Side-chain replacements in a minibinder against a bacterial DUF393 protein

Our target is a bacterial DUF393 domain-containing protein.

Target sequence: MKPIQIFFYGNYLDYRLEITFYQRLKQKTPIKWIDISLRPDLLKIINKSTQEAQKTLFALDQNETLYEGLDAFCLIWETIQWLSWIPKLVRLPLVYQSCWIVYTISANMRFRLYRLRKKNHQND

Starting binder sequence: MSFSKPSFLFFFLKLQFLFIISVYSDGGEETEKKIEKVVEKILDKSPDPEEAFEKLFEFMASVLENGSEDVIYEFLKN

The two are predicted to dock like this:
Amino acid sequence: MKPIQIFFYGNYLDYRLEITFYQRLKQKTPIKWIDISLRPDLLKIINKSTQEAQKTLFALDQNETLYEGLDAFCLIWETIQWLSWIPKLVRLPLVYQSCWIVYTISANMRFRLYRLRKKNHQND
Amino acid sequence: MSFSKPSFLFFFLKLQFLFIISVYSDGGEETEKKIEKVVEKILDKSPDPEEAFEKLFEFMASVLENGSEDVIYEFLKN
């Protein structure tokens, strides 16, 4: 069965913890986890820059349809048996808009905090 | 139905707060390493997904309220 592909920036602690949790759960189809901090060359598959991949999560389904952000997480949750109920709630009209706003704010915060962390280490 | 489960939104927010804590911690990456160790310990002890989720949520809430080092120590000690 062809796996779904998840492109994530592994330097973010929250992504690492979330993926560790998901890997312990039953999956309906295989998931290929691609850490773009280790393999930035693989971003060619989705035609995205490193900066775009640092800002949000990307996912390819089995039909090579590209999802980003909240939609990429919904693909993950649909694939995980214990979590497959979540996208049904998220897809409700007002719920989706609310979740999208919260996710967007959170993604911006994560990106800004990561830049602050790199600035403190001053290696570039 | 699973509607009574903790809000998944709060789960995501708690994970982001752990990253925020690691950025503001003096140890930074050492704090992240310890947090990851606690998460792995919780997952190893709790094969049931609902139990694991509840313990992770409790851990993240405790870190937010009480600071990371004391909470991490208590979780690793047990």
């Amino acid at each position: 069965m062809k796996p779904i592909q998840i492109f994530f920036y592994g330097n973010y602690l929250d992504y690492r913890l979330e993926i560790t949790f998901y890997q312990r759960l039953k999956q309906k189809t295989p998931i290929k986890w691609i850490d773009i901090s280790l393999r930035p060359d693989l971003l060619k598959i989705i035609n995205k820059s490193t900066q775009e991949a640092q800002k949000t999560l990307f996912a390819l389904d089995q039909n090579e349809t590209l999802y980003e952000g909240l939609d990429a997480f919904c693909l993950i949750w649909e694939t995980i048996q214990w979590l497959s109920w979540i996208p049904k709630l998220v897809r409700l009209p007002l719920v989706y808009q609310s979740c999208w706003i919260v996710y967007t704010i959170s993604a911006n915060m994560r990106f800004r905090l990561y830049r602050l962390r790199k600035k403190n280490h001053q290696n570039d | 139905m699973s509607f009574s489960k903790p809000s998944f939104l709060f789960f995501f927010l708690k994970l982001q707060f752990l990253f925020i804590i690691s950025v503001y911690s003096d140890g930074g990456e050492e704090t992240e390493k310890k947090i990851e160790k606690v998460v792995e310990k919780i997952l190893d002890k709790s094969p049931d997904p609902e139990e694991a989720f509840e313990k992770l949520f409790e851990f993240m809430a405790s870190v937010l309220e009480n600071g990371s080092e004391d909470v991490i120590y208590e979780f690793l000690k047990n």

Every structure and outcome here comes from computation, and none has been confirmed by experiment.

We begin with L15T in the binder's first helix, which is predicted to be neutral. Leu15 lies against the target's Leu17 and Glu18, while threonine meets Asp14 and Glu18 and hydrogen bonds to the latter. The polar gain may offset the lost hydrophobic contact. The starting design remains our reference, the best design so far, on which each variant is built.

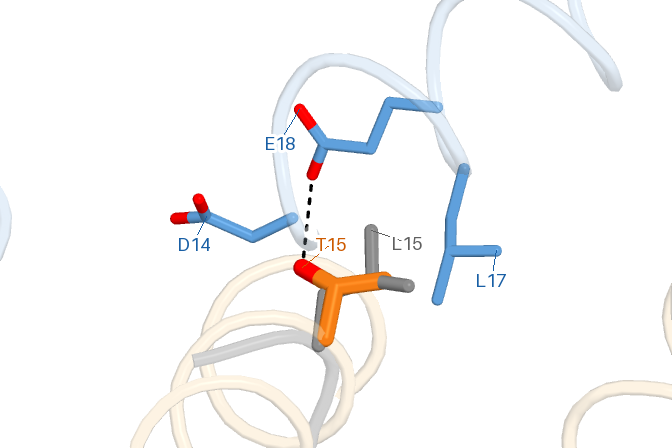
L15T is shown with the old side chain in gray, the new one in orange, and target Asp14, Leu17 and Glu18 in blue. Here and below, any dashes link polar atoms that lie close in one sampled model; the discussion ignores those that don't recur across predictions.

Next comes Q16K+F19Y+E40D, which is predicted to improve binding. Lys16 keeps the glutamine's hydrogen bond to target Ser106 and adds a salt bridge to Asp14, despite the positive Arg110 nearby. Tyr19 retains the phenylalanine's contacts with target Leu13, Arg110 and Leu113 and also reaches Tyr12. In the second helix, Asp40 forms a salt bridge with target Arg24, which Glu40 only grazes. Any of these could contribute, and all three replacements enter the reference.

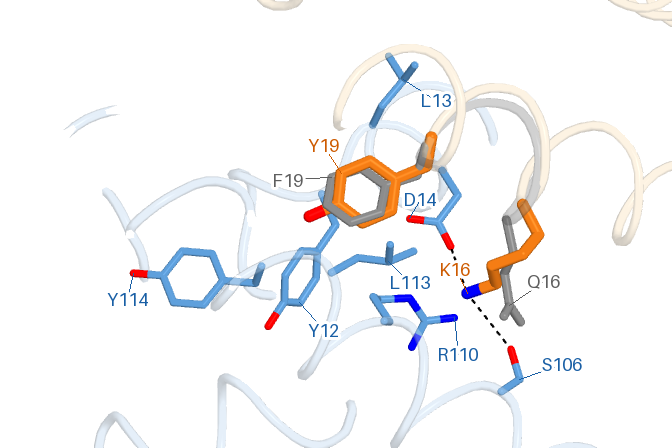
F19Y and Q16K appear with target Tyr12, Leu13, Asp14, Ser106 and Arg110.

The variant L15F+E32Q+F53L ranks far lower. It cannot be placed reliably on the target, so we reason from the reference. There, Leu15 touches target Asp14, Leu17 and Glu18, Glu32 pairs with target Arg16 and Arg117, and Phe53, in the third helix, meets target Phe21 and Trp82. Crowding, lost charge or lost aromatic contact could each be responsible.

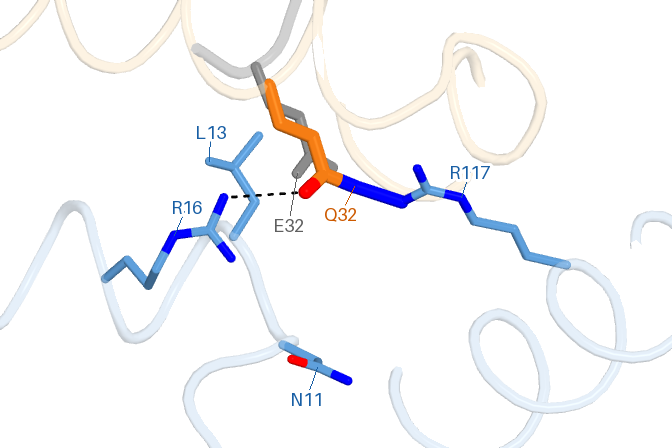
E32Q is drawn with target Asn11, Leu13, Arg16 and Arg117.

F12L is computed to be favorable. In the first helix, Phe12 contacts target Glu18 and Trp77, whereas leucine keeps only Glu18. One turn away, however, binder Phe8 gains contacts with target Tyr22 and Trp77, so the smaller side chain may let its neighbor settle in. We carry Leu12 forward.

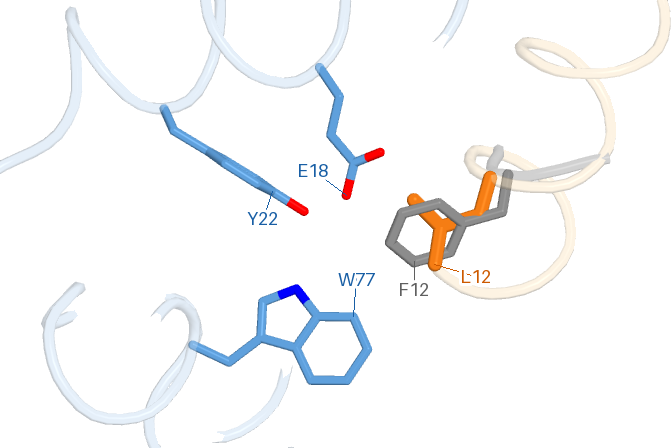
F12L is shown beside target Glu18, Tyr22 and Trp77.

L15A+Y24E+E36A is predicted to destabilize the complex severely, and its placement is uncertain. The alanines trim Leu15, which sits against target Asp14, Leu17 and Glu18, and remove the charge that pairs Glu36 with target Arg16. Glu24 brings a charge where tyrosine covers target Leu113 and Leu116. Each is a plausible cost, but we cannot separate them.

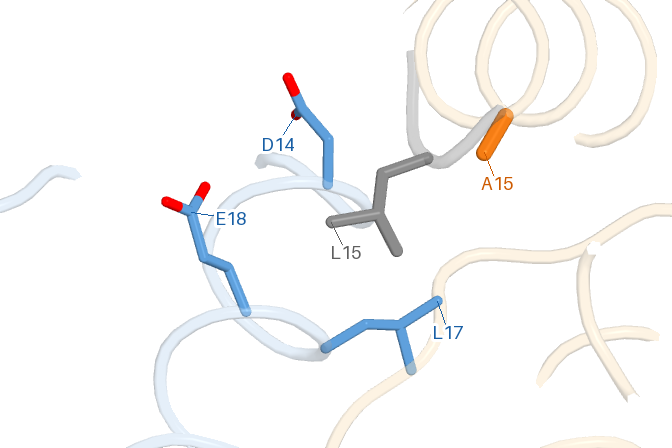
L15A, with the variant laid onto the earlier design's pose, appears with target Asp14, Leu17 and Glu18.

With E29Q+D40N+D44Q+F53W, the design ranks much lower. Binder Asp40 and Asp44 both form salt bridges to target Arg24, and their neutral replacements hardly reach the target. Position 29 stays marginal, and Trp53 meets the same target rings as Phe53, those of Phe21 and Trp82. Lost charge pairing is the most visible explanation, though the bulkier ring may also matter.

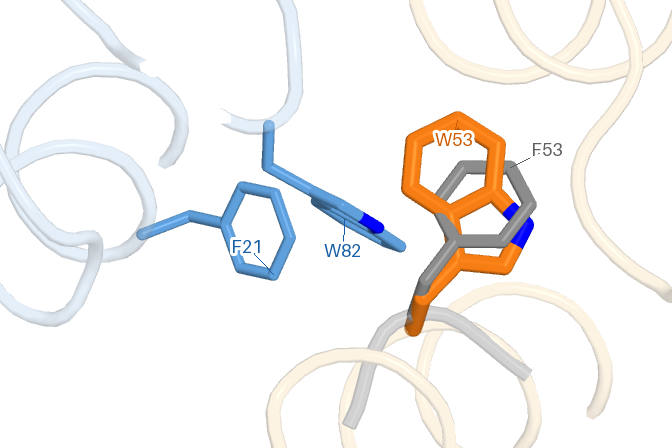
F53W is drawn with target Phe21 and Trp82.

The single replacement Y19K is predicted to be strongly deleterious. Tyr19 rests among target Tyr12, Leu13, Arg110 and Leu113, and with lysine no dependable arrangement emerges. Presumably a flexible cation cannot cover this patch as a ring does, and target Arg110 may repel it.

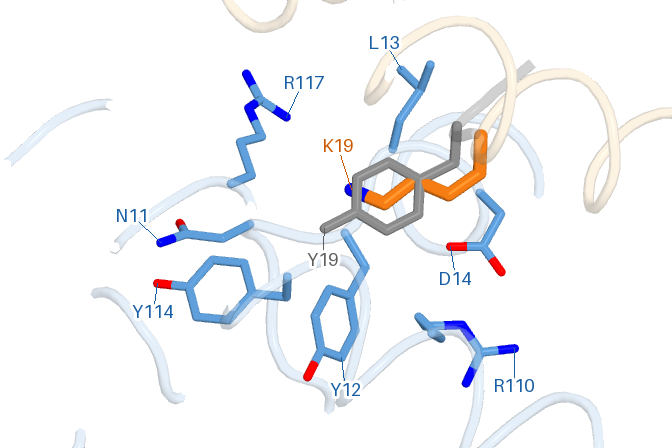
Y19K appears among target residues including Tyr12, Leu13, Arg110 and Tyr114.

V39D, in the second helix, is computed to be highly unfavorable. Val39 touches target Leu17, while the aspartate variant has no trustworthy placement. The likely problem is the cost of stripping water from a carboxylate beside a leucine that offers it no polar partner.

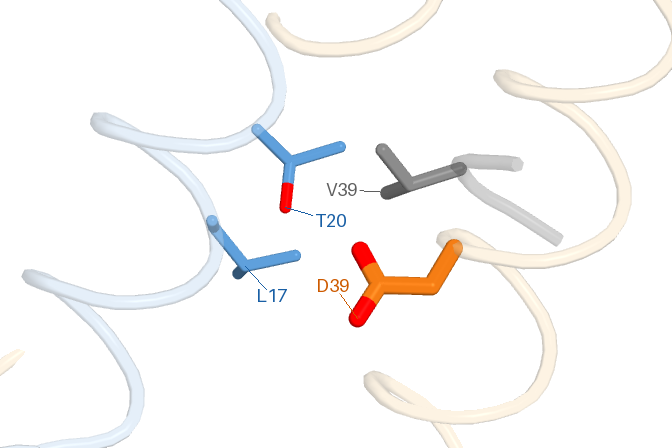
V39D is shown with target Leu17 and Thr20.

Now take I20F+S22Y+I35F+L56I, which is predicted to impair binding greatly and leaves the binder's position unresolved. In the reference, Ile20 meets target Met109 and Leu113, Ser22 hydrogen bonds to target Arg117, and binder Ile35 and Leu56 touch target Leu17 and Phe21, respectively. Three new rings may be more than this surface can accommodate.

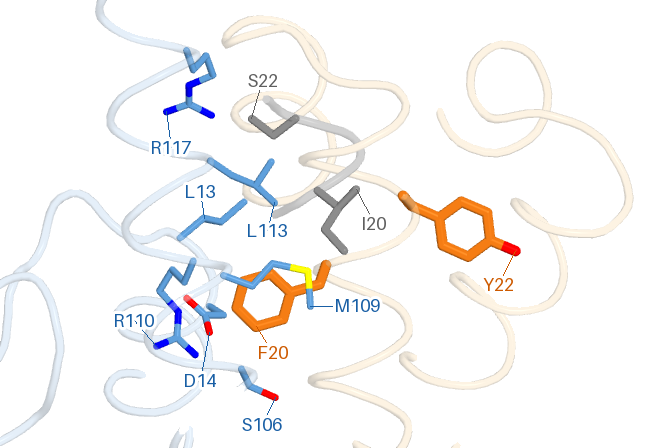
I20F and S22Y appear with target Leu13, Met109, Leu113 and Arg117.

L15T+S22V+K55R ranks lower. Thr15 keeps the leucine's partners and adds a hydrogen bond to target Glu18, and position 55 has no lasting target contact either way. Val22 touches target Leu13 but gives up the serine's hydrogen bonds to Arg117. Since L15T alone is predicted to be neutral, suspicion falls on that loss, although this variant does not isolate it.

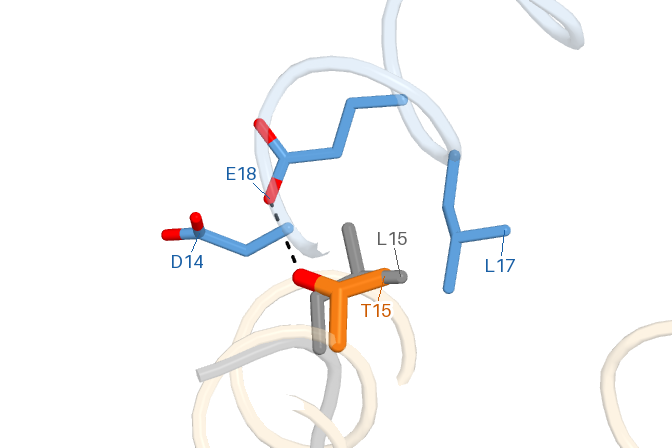
L15T is drawn beside target Asp14, Leu17 and Glu18.

For Y24L, the predicted effect is neutral, and the reference stays. Tyr24 lies on target Leu113 and Leu116, while leucine merely brushes Leu116. The ring's contacts therefore seem dispensable.

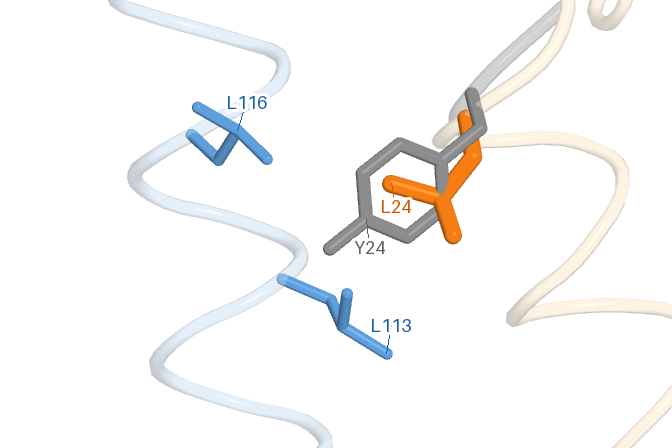
Y24L is shown with target Leu113 and Leu116.

F8W+E32L+F53N is computed to be very unfavorable, with no settled position on the target. In the reference, Phe8 nestles among target Tyr22, Trp77, Leu83 and Ile86, where tryptophan may be too large. Leu32 cannot reproduce the glutamate's salt bridges to target Arg16 and Arg117, and Asn53 puts a small polar group where a ring meets target Phe21 and Trp82. Any of the three could account for the drop.

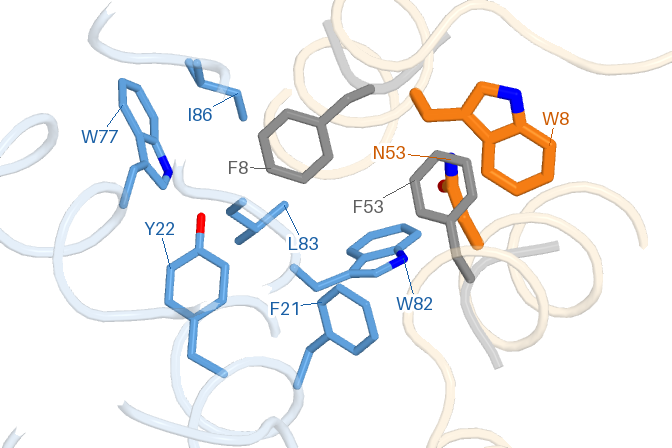
F8W and F53N, with the variant laid onto the earlier design's pose, appear with target Phe21, Tyr22, Trp77, Trp82, Leu83 and Ile86.

P6A+L15T+I20A+Y24L is predicted to stabilize the complex. Thr15 again adds its hydrogen bond to target Glu18, but Ala20 and Leu24 surrender most of the contact with target Met109, Leu113 and Leu116. Position 6 stays clear of the target before and after. Alanine suits a helix better than proline and might help order the binder's amino end, where Met1, Ser4 and Phe8 gain contacts with target Trp85, Trp82 and Phe21, respectively. The credit belongs to the set, and all four replacements join the reference.

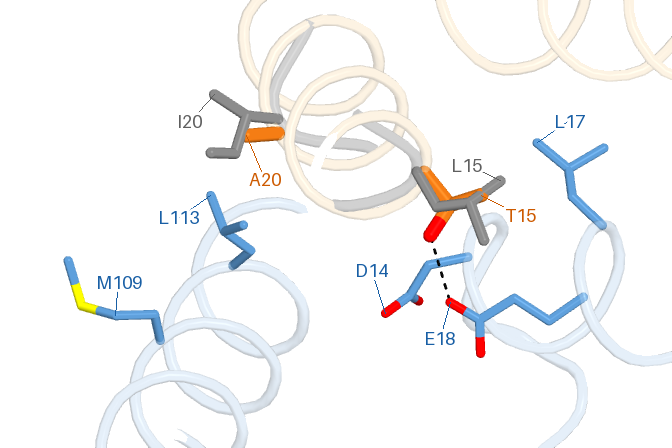
L15T and I20A are drawn with target Asp14, Leu17, Glu18, Met109 and Leu113.

We turn to K5R+L9R+L12A+V39A, which ranks far lower and yields no reliable arrangement. In the reference, Lys5 lies along target Trp82 and Trp85, Leu9 touches that same Trp85, and Leu12 meets target Glu18. Val39 now only grazes target Leu17 and Thr20. Swapping one leucine for a charge while shortening two other hydrophobic side chains may weaken the interface or the binder's own fold.

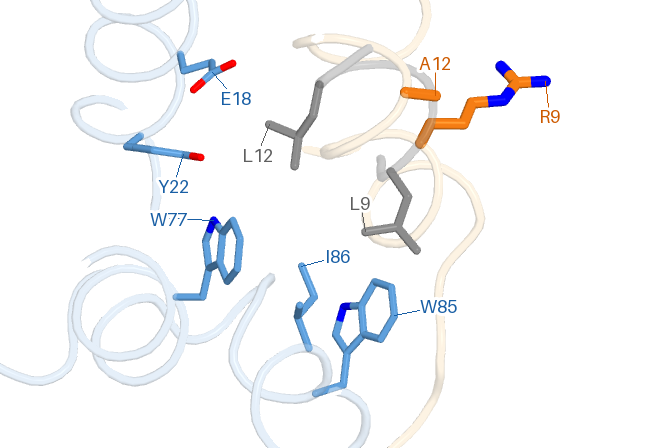
L12A and L9R, with the variant laid onto the earlier design's pose, are shown with target Glu18, Tyr22, Trp77, Trp85 and Ile86.

On its own, S22V is predicted to be deleterious. Ser22 hydrogen bonds to target Arg117 through both backbone and side chain, whereas valine scarcely reaches that arginine or target Leu13. Binder Glu29 also loses its salt bridge to Arg117. This supports our earlier suspicion that the polar contacts around this arginine matter.

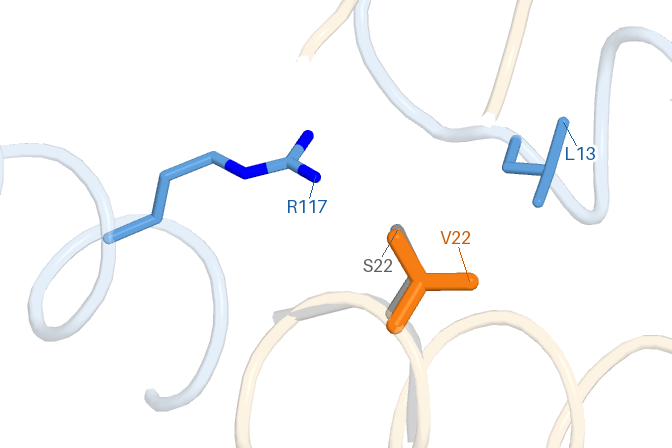
S22V appears beside target Leu13 and Arg117.

F8L+S22G+E29M is predicted to impair binding severely, and the binder shifts on the target. Leu8 keeps target Trp82 and Leu83 and picks up Trp85, but loses the phenylalanine's contacts with Phe21, Tyr22 and Ile86. Binder Gly22 and Met29 make no lasting contact, so the polar links from these positions to target Arg117 and His121 disappear. Both ends of the interface probably suffer.

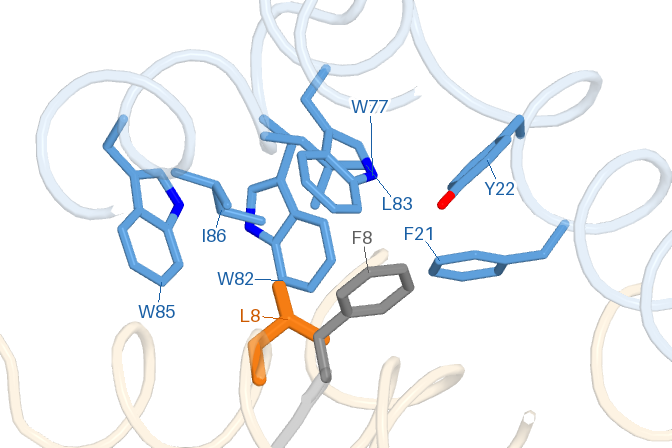
F8L is drawn among target residues including Phe21, Tyr22, Trp82, Leu83, Trp85 and Ile86.

K16R+L43G+F53Y+L56F is computed to be strongly unfavorable, and its placement is in doubt. In the reference, Lys16 pairs with target Asp14 and Glu18, and arginine keeps that charge in a bulkier form. Binder Leu43, Phe53 and Leu56 all touch target Phe21. Glycine removes one of those side chains and may loosen the second helix, while tyrosine and phenylalanine could crowd the site. We cannot assign the loss to any one of them.

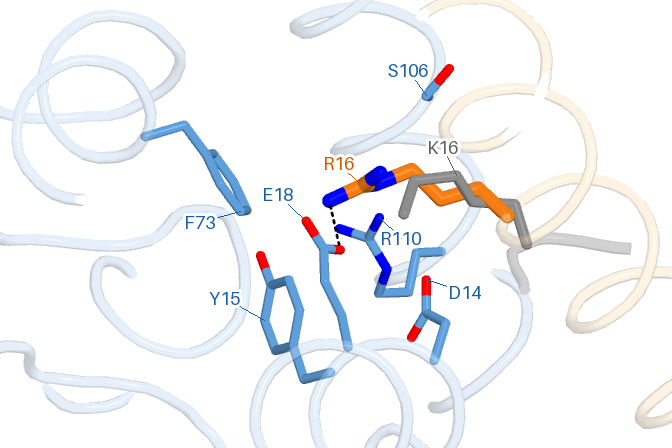
K16R is shown with target residues including Asp14, Glu18, Ser106 and Arg110.

The best design overall therefore carries P6A+F12L+L15T+Q16K+F19Y+I20A+Y24L+E40D. It ranks far higher than the start, and its interface is predicted with confidence.

Final binder sequence: MSFSKASFLFFLLKTKFLYAISVLSDGGEETEKKIEKVVDKILDKSPDPEEAFEKLFEFMASVLENGSEDVIYEFLKN

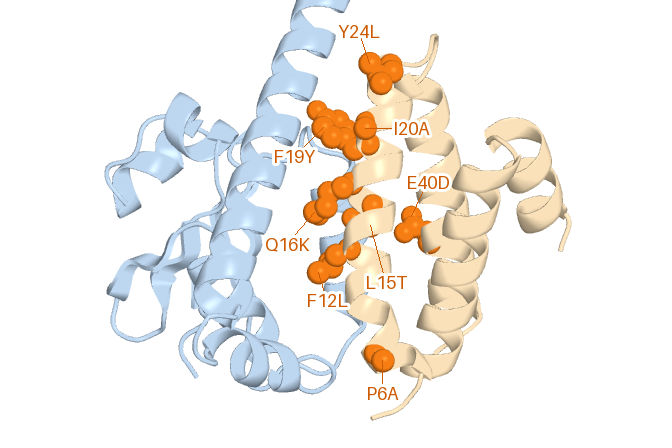
The whole final complex is shown with the target in pale blue, the binder in pale orange, and the side chains that differ from the start as orange spheres.

What does this target want from a binder? Along the first helix, the predictions favor a ring at position 19 against target Tyr12, Leu13, Arg110 and Leu113, leucine over phenylalanine at 12, and a serine at 22 that can hydrogen bond to target Arg117. With less certainty, because the evidence comes from combined replacements, they favor Phe8 in the target's aromatic patch and hydrophobic Leu43, Phe53 and Leu56 around target Phe21. The same caution applies to the matching charges, with Lys16 facing target Asp14 and Glu18, and acidic side chains at 29, 32, 36 and 44 facing target Arg117, Arg16 and Arg24.

Binder positions 15, 20 and 24 tolerate the smaller threonine, alanine and leucine, respectively. The predictions argue against lysine at 19, aspartate at 39 and valine at 22, and against combinations that strip away salt bridges or force several larger rings into the interface.